A lone tyrosine, set in a loop rich in glutamate and aspartate, marks one edge of the binding site on the tellurite resistance protein TerB from Chamaesiphon. The rest of the site spans helices and another loop, and it too is rich in acidic side chains. The binder is an 88-residue miniprotein that meets this surface with its third helix. All structures and effects on binding described here come from computation, and none has been measured.

Target sequence: MNMPKYDSIFNAEEYTDEPLNEAEGLASIVLIAALADNPQDLVAPDLFLDILADFDLYAEYSDEDLLSMVDSLTAIAADKGLGALFNAADEAIPDDLVPDAYAAAMLAKMNMDTGEIPANALVFLKELQSVLDIDDEEAAEVTAEVQKAFEQVEG

Starting binder sequence: SEEEEAVEKLAEIIDEIIEIINEELDNDPDPSEEFLEIGIEIIELLREIVEELIESGSSAHELLKRYRIKLHRALRLLRFFKKQREKR

Computed backbone of the complex, before any changes:
């Protein structure tokens, strides 16, 4: 069998120097989803803020706090790579927040004008589902909730 | 050094335990509750040992961090199977 497309991220042996907290872990998944195909790109800060605002985990975070967190995580990714960041995020995210992490990655991959997820993004999301041990029933539930949230925003 | 040799032995033990777990999960689609509970307890104990060694400033911390990742992945897999049994 050939290696999965994102094996360098999801099966990396690299690590970070410091552990992440839960909020940094989920935010790191968003960053990884945004950069997986173009690691040299810059992530627009507003995209990060818009996605994270949907989750209760960040209710007490100011926009300044979130932007500072994005800068810190981006620096880790630049220094250690996306695989090291993923390993740190994976350790930081408790089992009960795993569906939220998957949802956040889906939002990062979604075309927010149309609600469509491009075919190449489905490859990333399937590999993420596998490494996070999310079964198909739960993945479908998360997908339905993301689609419902998109429809509510767009009216 | 003696510390490095001890960590290498610990790593071998971790690899053997993870292999036993993976072989059982590959061969049995419905592992017993007892297997899953014992596996979780063993992996959590090994993770505590590895974390204590990292916090103490072990000279083998790079090897220990790599094995912390392996232990975390094994723990999540065991918890996944336990959650599947509870859904039934």
């Amino acid at each position: 069998m050939n290696m999965p497309k994102y094996d360098s991220i999801f099966n990396a042996e690299e690590y970070t120097d410091e552990p992440l907290n839960e909020a940094e872990g989920l935010a790191s998944i968003v960053l990884i989803a945004a950069l997986a195909d173009n690691p040299q790109d810059l992530v627009a800060p507003d995209l990060f803020l818009d996605i994270l605002a949907d989750f209760d985990l960040y209710a007490e975070y100011s926009d300044e706090d979130l932007l500072s967190m994005v800068d810190s995580l981006t620096a880790i990714a630049a220094d250690k790579g996306l695989g090291a960041l993923f390993n740190a995020a994976d350790e930081a995210i408790p089992d009960d927040l795993v569906p939220d992490a998957y949802a956040a990655a889906m939002l990062a991959k979604m075309n927010m004008d149309t609600g469509e997820i491009p075919a190449n993004a489905l490859v990333f999301l399937k590999e993420l589902q596998s490494v996070l041990d999310i079964d198909d029933e739960e993945a479908a539930e998360v997908t339905a909730e993301v689609q419902k949230a998109f429809e509510q925003v767009e009216g | 050094s003696e510390e490095e040799e001890a960590v290498e032995k610990l790593a071998e033990i971790i690899d053997e335990i993870i292999e036993i777990i993976n072989e059982e999960l590959d061969n049995d689609p419905d592992p017993s509750e007892e297997f899953l509970e014992i596996g979780i307890e063993i992996i959590e104990l090994l993770r505590e040992i590895v974390e204590e060694l990292i916090e103490s400033g072990s000279s083998a911390h790079e090897l220990l961090k790599r094995y912390r990742i392996k232990l975390h992945r094994a723990l999540r897999l065991l918890r996944f199977f336990k959650k599947q049994r509870e859904k039934r």

The first variant carries K65M, which replaces a binder lysine lying against that tyrosine, Y15 of the target. The mutation is predicted to be beneficial, and the variant becomes the current lead. M65 still rests on Y15, while binder H61 gains contacts with target Y15 and D17, and binder R66 reaches target E13. Binder R73 loses a hydrogen bond to target N11. Methionine probably suits the aromatic ring because it offers a flexible, nonpolar surface with no charge to keep solvated.

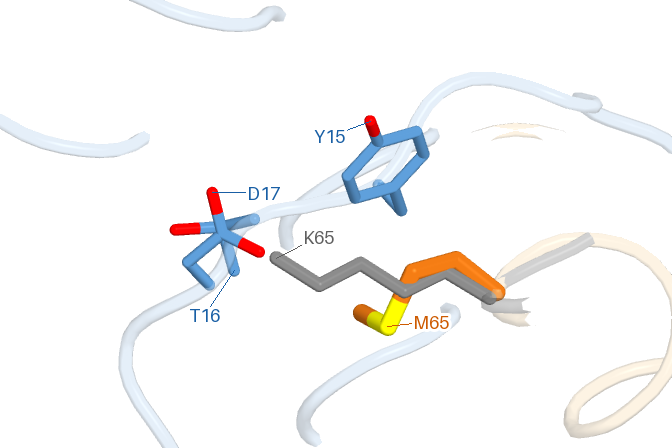
K65M beside target Y15, T16 and D17, with the old side chain in gray, the new one in orange and target residues in blue. These views use one predicted model apiece and draw its polar contacts as dashes; a bond that most other predictions lack is treated as absent in the text.

H61F exchanges the histidine that now touches target Y15 and hydrogen-bonds to D17. This variant is predicted to bind far worse than the current lead. It has no reliably modelled position on the target, so its contacts are unknown. Phenylalanine keeps a ring but cannot form the hydrogen bond, which suggests that the polar link to D17 matters.

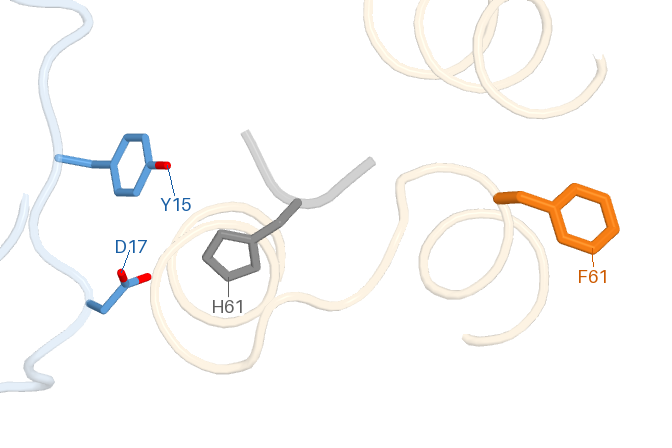
H61F, superimposed on the earlier design's pose, with target Y15 and D17.

Near the binder's C-terminus, Q84K replaces a glutamine that hydrogen-bonds to target D135. The variant is predicted to bind better and takes over as the current lead. K84 only grazes D135, so direct contacts do not explain the gain. An added positive charge may help through longer-range attraction to the acidic surface.

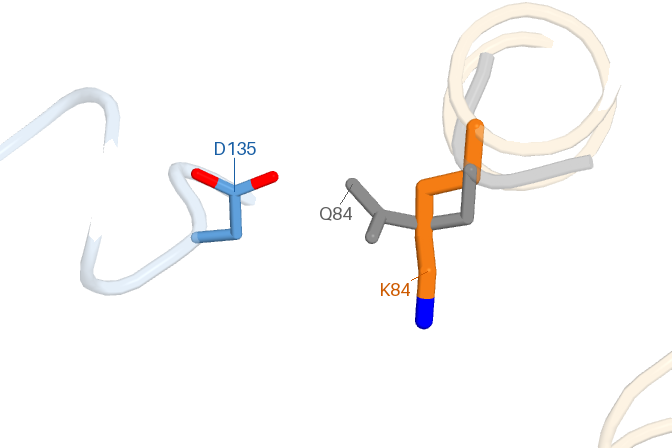
Q84K with target D135.

One helical turn back, F80H alters a phenylalanine that lies against target D133 and D135. The predicted effect is beneficial, and the mutation is carried forward. H80 preserves the packing on both aspartates and adds a hydrogen bond to the backbone of D133. A polar ring seems a better partner for this charged loop than a purely hydrophobic one.

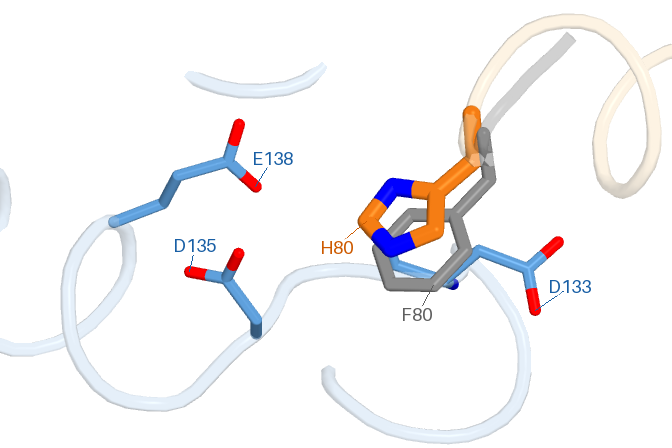
F80H with target D133, D135 and E138.

L77I swaps a leucine in contact with target D133 for its isomer. Predicted binding is much worse, and leucine stays. I77 scarcely reaches D133, and the neighboring binder residue R76 loses its salt bridge to that aspartate. Isoleucine branches closer to the backbone, and this difference in shape may unsettle the arrangement around D133.

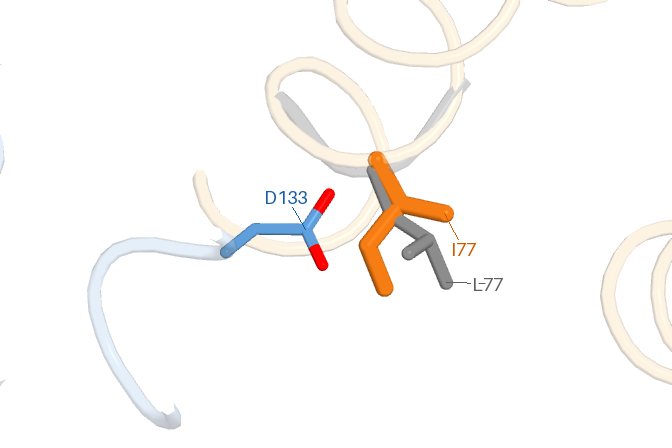
L77I with target D133.

Binder H72 hydrogen-bonds to the backbone of target D90 and sits against D90 and E91. Its mutation to arginine, H72R, is predicted to be strongly deleterious and is not kept. No dependable model of the complex emerges. Although arginine complements the nearby charges, its long side chain may fit poorly where the compact histidine sits.

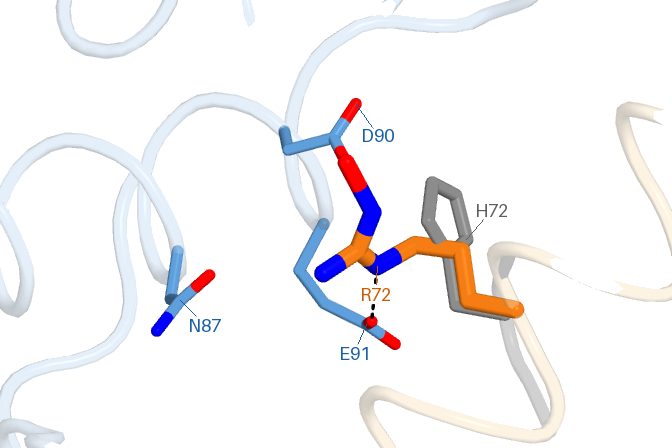
H72R with target N87, D90 and E91.

R73W replaces an arginine that, in the current lead, hydrogen-bonds to target N87 and the backbone of F10 and forms a salt bridge with D90. The variant is predicted to bind far worse, and its placement on the target is uncertain. Tryptophan is bulky and uncharged, and it probably cannot link these separate parts of the target as the guanidinium group does.

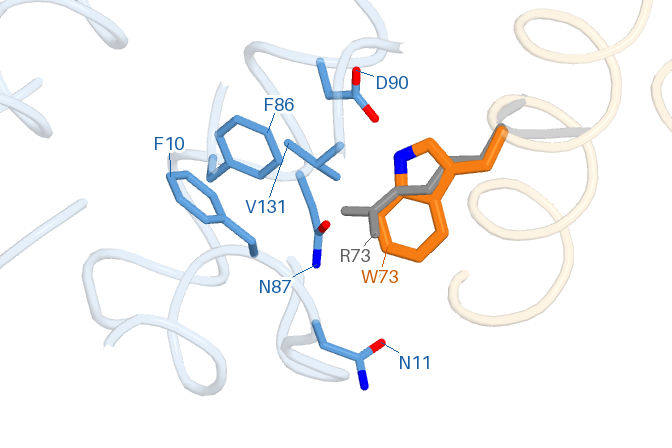
R73W, superimposed on the earlier design's pose, with target F10, N11, F86, N87, D90 and V131.

H72F puts a different ring in place of the histidine that contacts target D90 and E91. This mutation is predicted to be highly deleterious. F72 still lies against both residues, but the hydrogen bond to the D90 backbone is gone. Packing alone therefore appears insufficient here, perhaps because a nonpolar ring covers polar groups without giving them a partner.

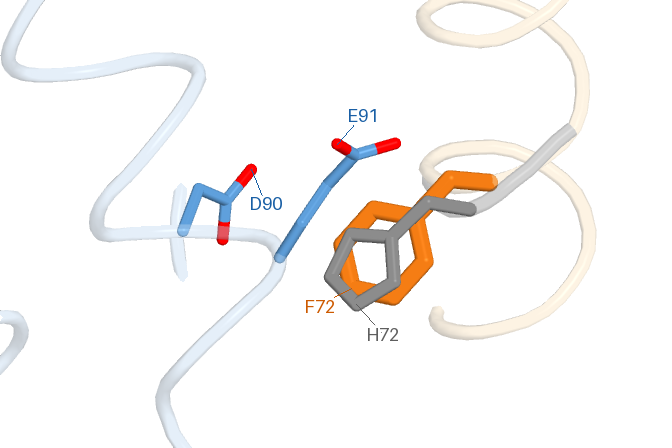
H72F with target D90 and E91.

The next variant combines R66N and R76I. Binder R66 forms a salt bridge with target E13, while R76 pairs with target D90 and D133, hydrogen-bonds to the V131 backbone and touches L132. Together the mutations are predicted to make binding much worse, and neither is retained. The complex cannot be modelled with confidence. Removing positive charges that face acidic residues is a plausible cause, although the cost cannot be divided between the mutations.

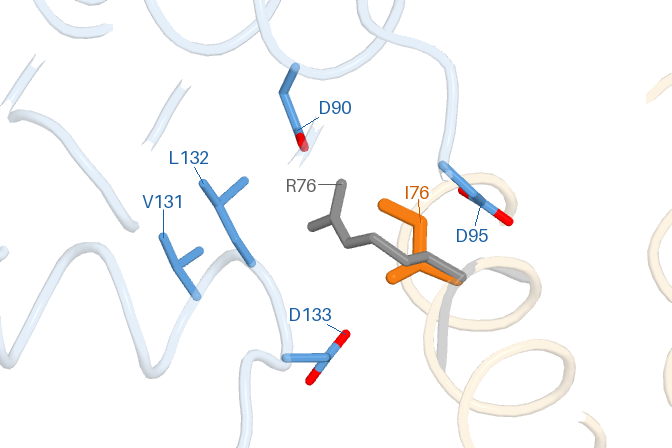
R76I, superimposed on the earlier design's pose, with target D90, D95, V131, L132 and D133.

Y67K and L77Y also arrive as a pair, replacing a tyrosine with no consistent target contact and the leucine beside target D133. This variant is predicted to bind better, and both mutations enter the current lead. K67 likewise makes no lasting contact, and Y77 rests on D133 as leucine did, so the contacts leave the gain unexplained. The added charge or the broad ring at position 77 could contribute, but neither is tested alone.

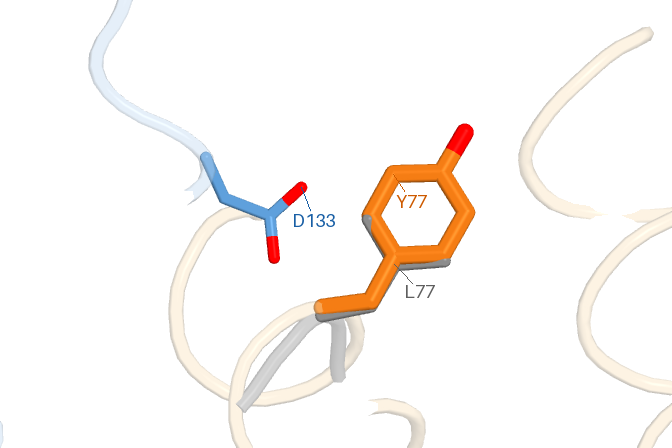
L77Y with target D133.

On this background, H72R is combined with the reversion K84Q. The outgoing H72 bonds to the target's D90 backbone and touches D90 and E91, whereas K84 only brushes target D135. The pair is predicted to be strongly deleterious, leaving the current lead unchanged. R72 forms salt bridges with D90 and E91 and a hydrogen bond to target N87, and Q84 regains its bond to D135. However, binder R76 loses its salt bridge with target D133. The new contacts may fail to offset that loss, the missing backbone bond or the removal of the lysine.

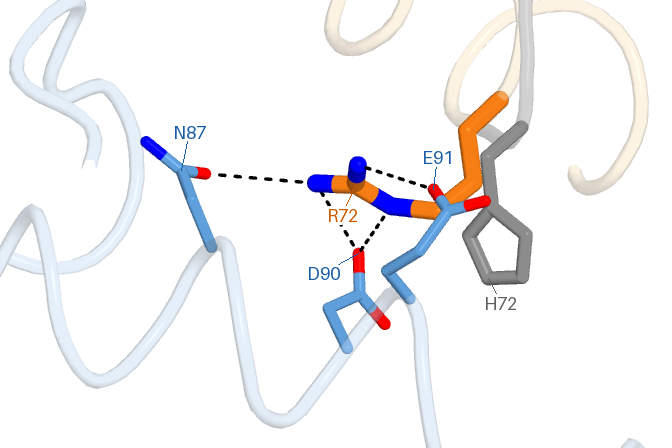
H72R with target N87, D90 and E91.

H61I and R79F act on distant parts of the interface: H61 contacts target Y15 and D17, and R79 forms a salt bridge with target D95. Far worse binding is predicted, and the variant is set aside. I61 makes no stable contact, and F79 lies against D95 without complementing its charge. Binder R76 also shifts, trading its bonds to target D133 and the V131 backbone for D95 and the backbones of D90 and I93. Either mutation, or the accompanying rearrangement, could be responsible.

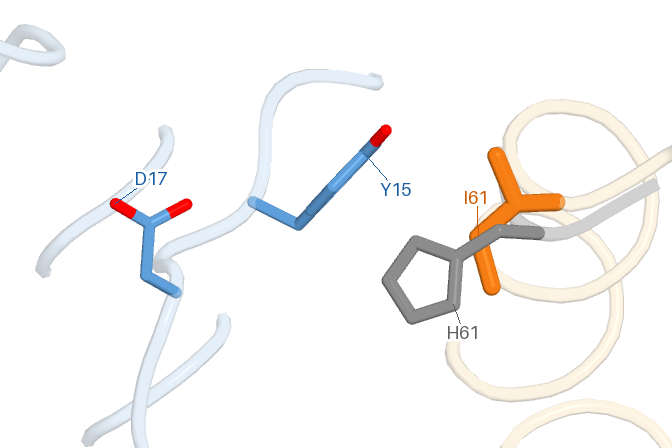
H61I with target Y15 and D17.

R76N changes only the arginine that bridges target D90 and D133 and, in the current lead, hydrogen-bonds to the backbones of V131 and L132. The variant is predicted to bind much worse, with no trustworthy bound arrangement. Asparagine is neutral and probably too short to span these groups, an interpretation that also fits the earlier variant containing R76I.

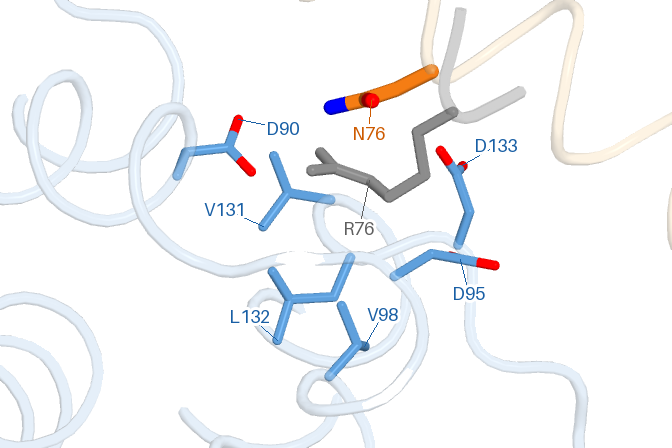
R76N with target D90, D95, V98, V131, L132 and D133.

R73Y with Y77N removes both the arginine that ties together target F10, N87 and D90 and the tyrosine on target D133. The combination is predicted to be severely deleterious, and the binder finds no well-defined position. As with R73W, an aromatic ring may be unable to replace the arginine's polar network, although the shorter side chain at position 77 may also contribute.

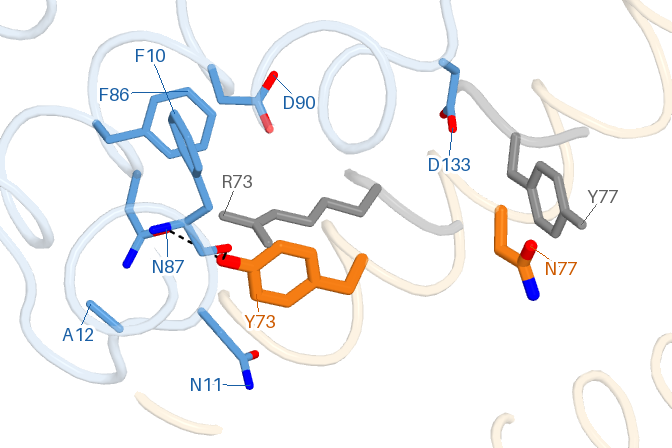
R73Y and Y77N with target F10, N11, A12, F86, N87, D90 and D133.

H72R is then made alone in the current lead, with K84 retained, again replacing the histidine against target D90 and E91. It is predicted to bind far worse, so the arginine is unfavorable even without K84Q. R72 hydrogen-bonds to the backbones of target D90 and I93 but no longer packs as histidine did. Binder R68 and R73 lose their salt bridges to target E91 and D90, respectively, and binder R76 loses its bond to the V131 backbone. New contacts from R73 to target N11 and from R76 to target D133 apparently do not compensate. Another long, positive side chain seems to disturb the arginines already in place.

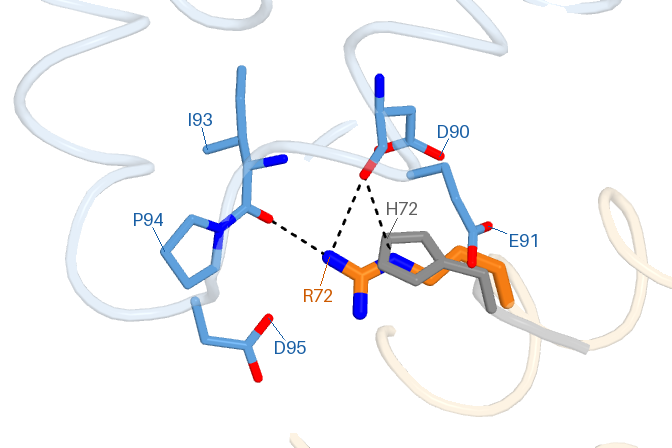
H72R with target D90, E91, I93, P94 and D95.

The best design overall thus carries K65M, Y67K, L77Y, F80H and Q84K. It is predicted to bind far better than the starting design, and its interface is modelled with confidence.

Final binder sequence: SEEEEAVEKLAEIIDEIIEIINEELDNDPDPSEEFLEIGIEIIELLREIVEELIESGSSAHELLMRKRIKLHRALRYLRHFKKKREKR

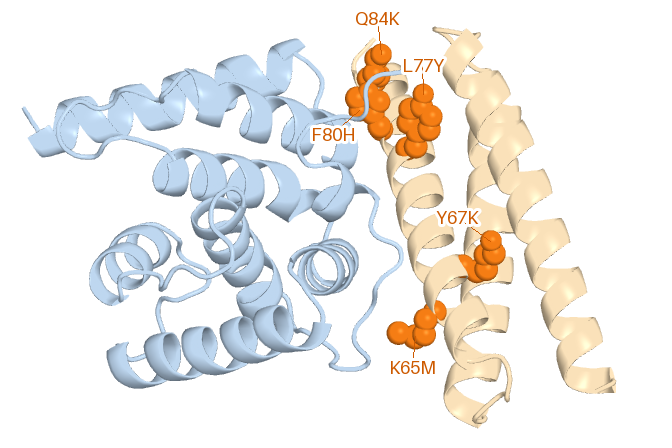
The final complex, with the target in pale blue, the binder in pale orange and side chains that differ from the start as orange spheres.

Against this target, the predictions favor a helix that meets the acidic surface with precisely placed positive charges and hydrogen bonds to exposed backbone. At its center are binder R73, reaching target F10, N87 and D90, and binder R76, joining target D90 to the stretch from V131 to D133. Beside them, position 72 favors histidine, which both packs and bonds to the D90 backbone. Binder R66, R68 and R79 add salt bridges to target E13, E91 and D95, respectively, although their individual contributions are untested.

Around target Y15, the predictions prefer methionine at binder position 65 and a hydrogen-bonding histidine at 61. Along the target's D133 and D135 loop, they prefer histidine at 80, lysine at 84, and leucine or tyrosine at 77, the latter assessed only alongside K67. They disfavor nonpolar replacements for H61 or H72, aromatic rings at 73, short neutral side chains at 76 and isoleucine at 77. They also disfavor arginine at 72, despite its acidic surroundings.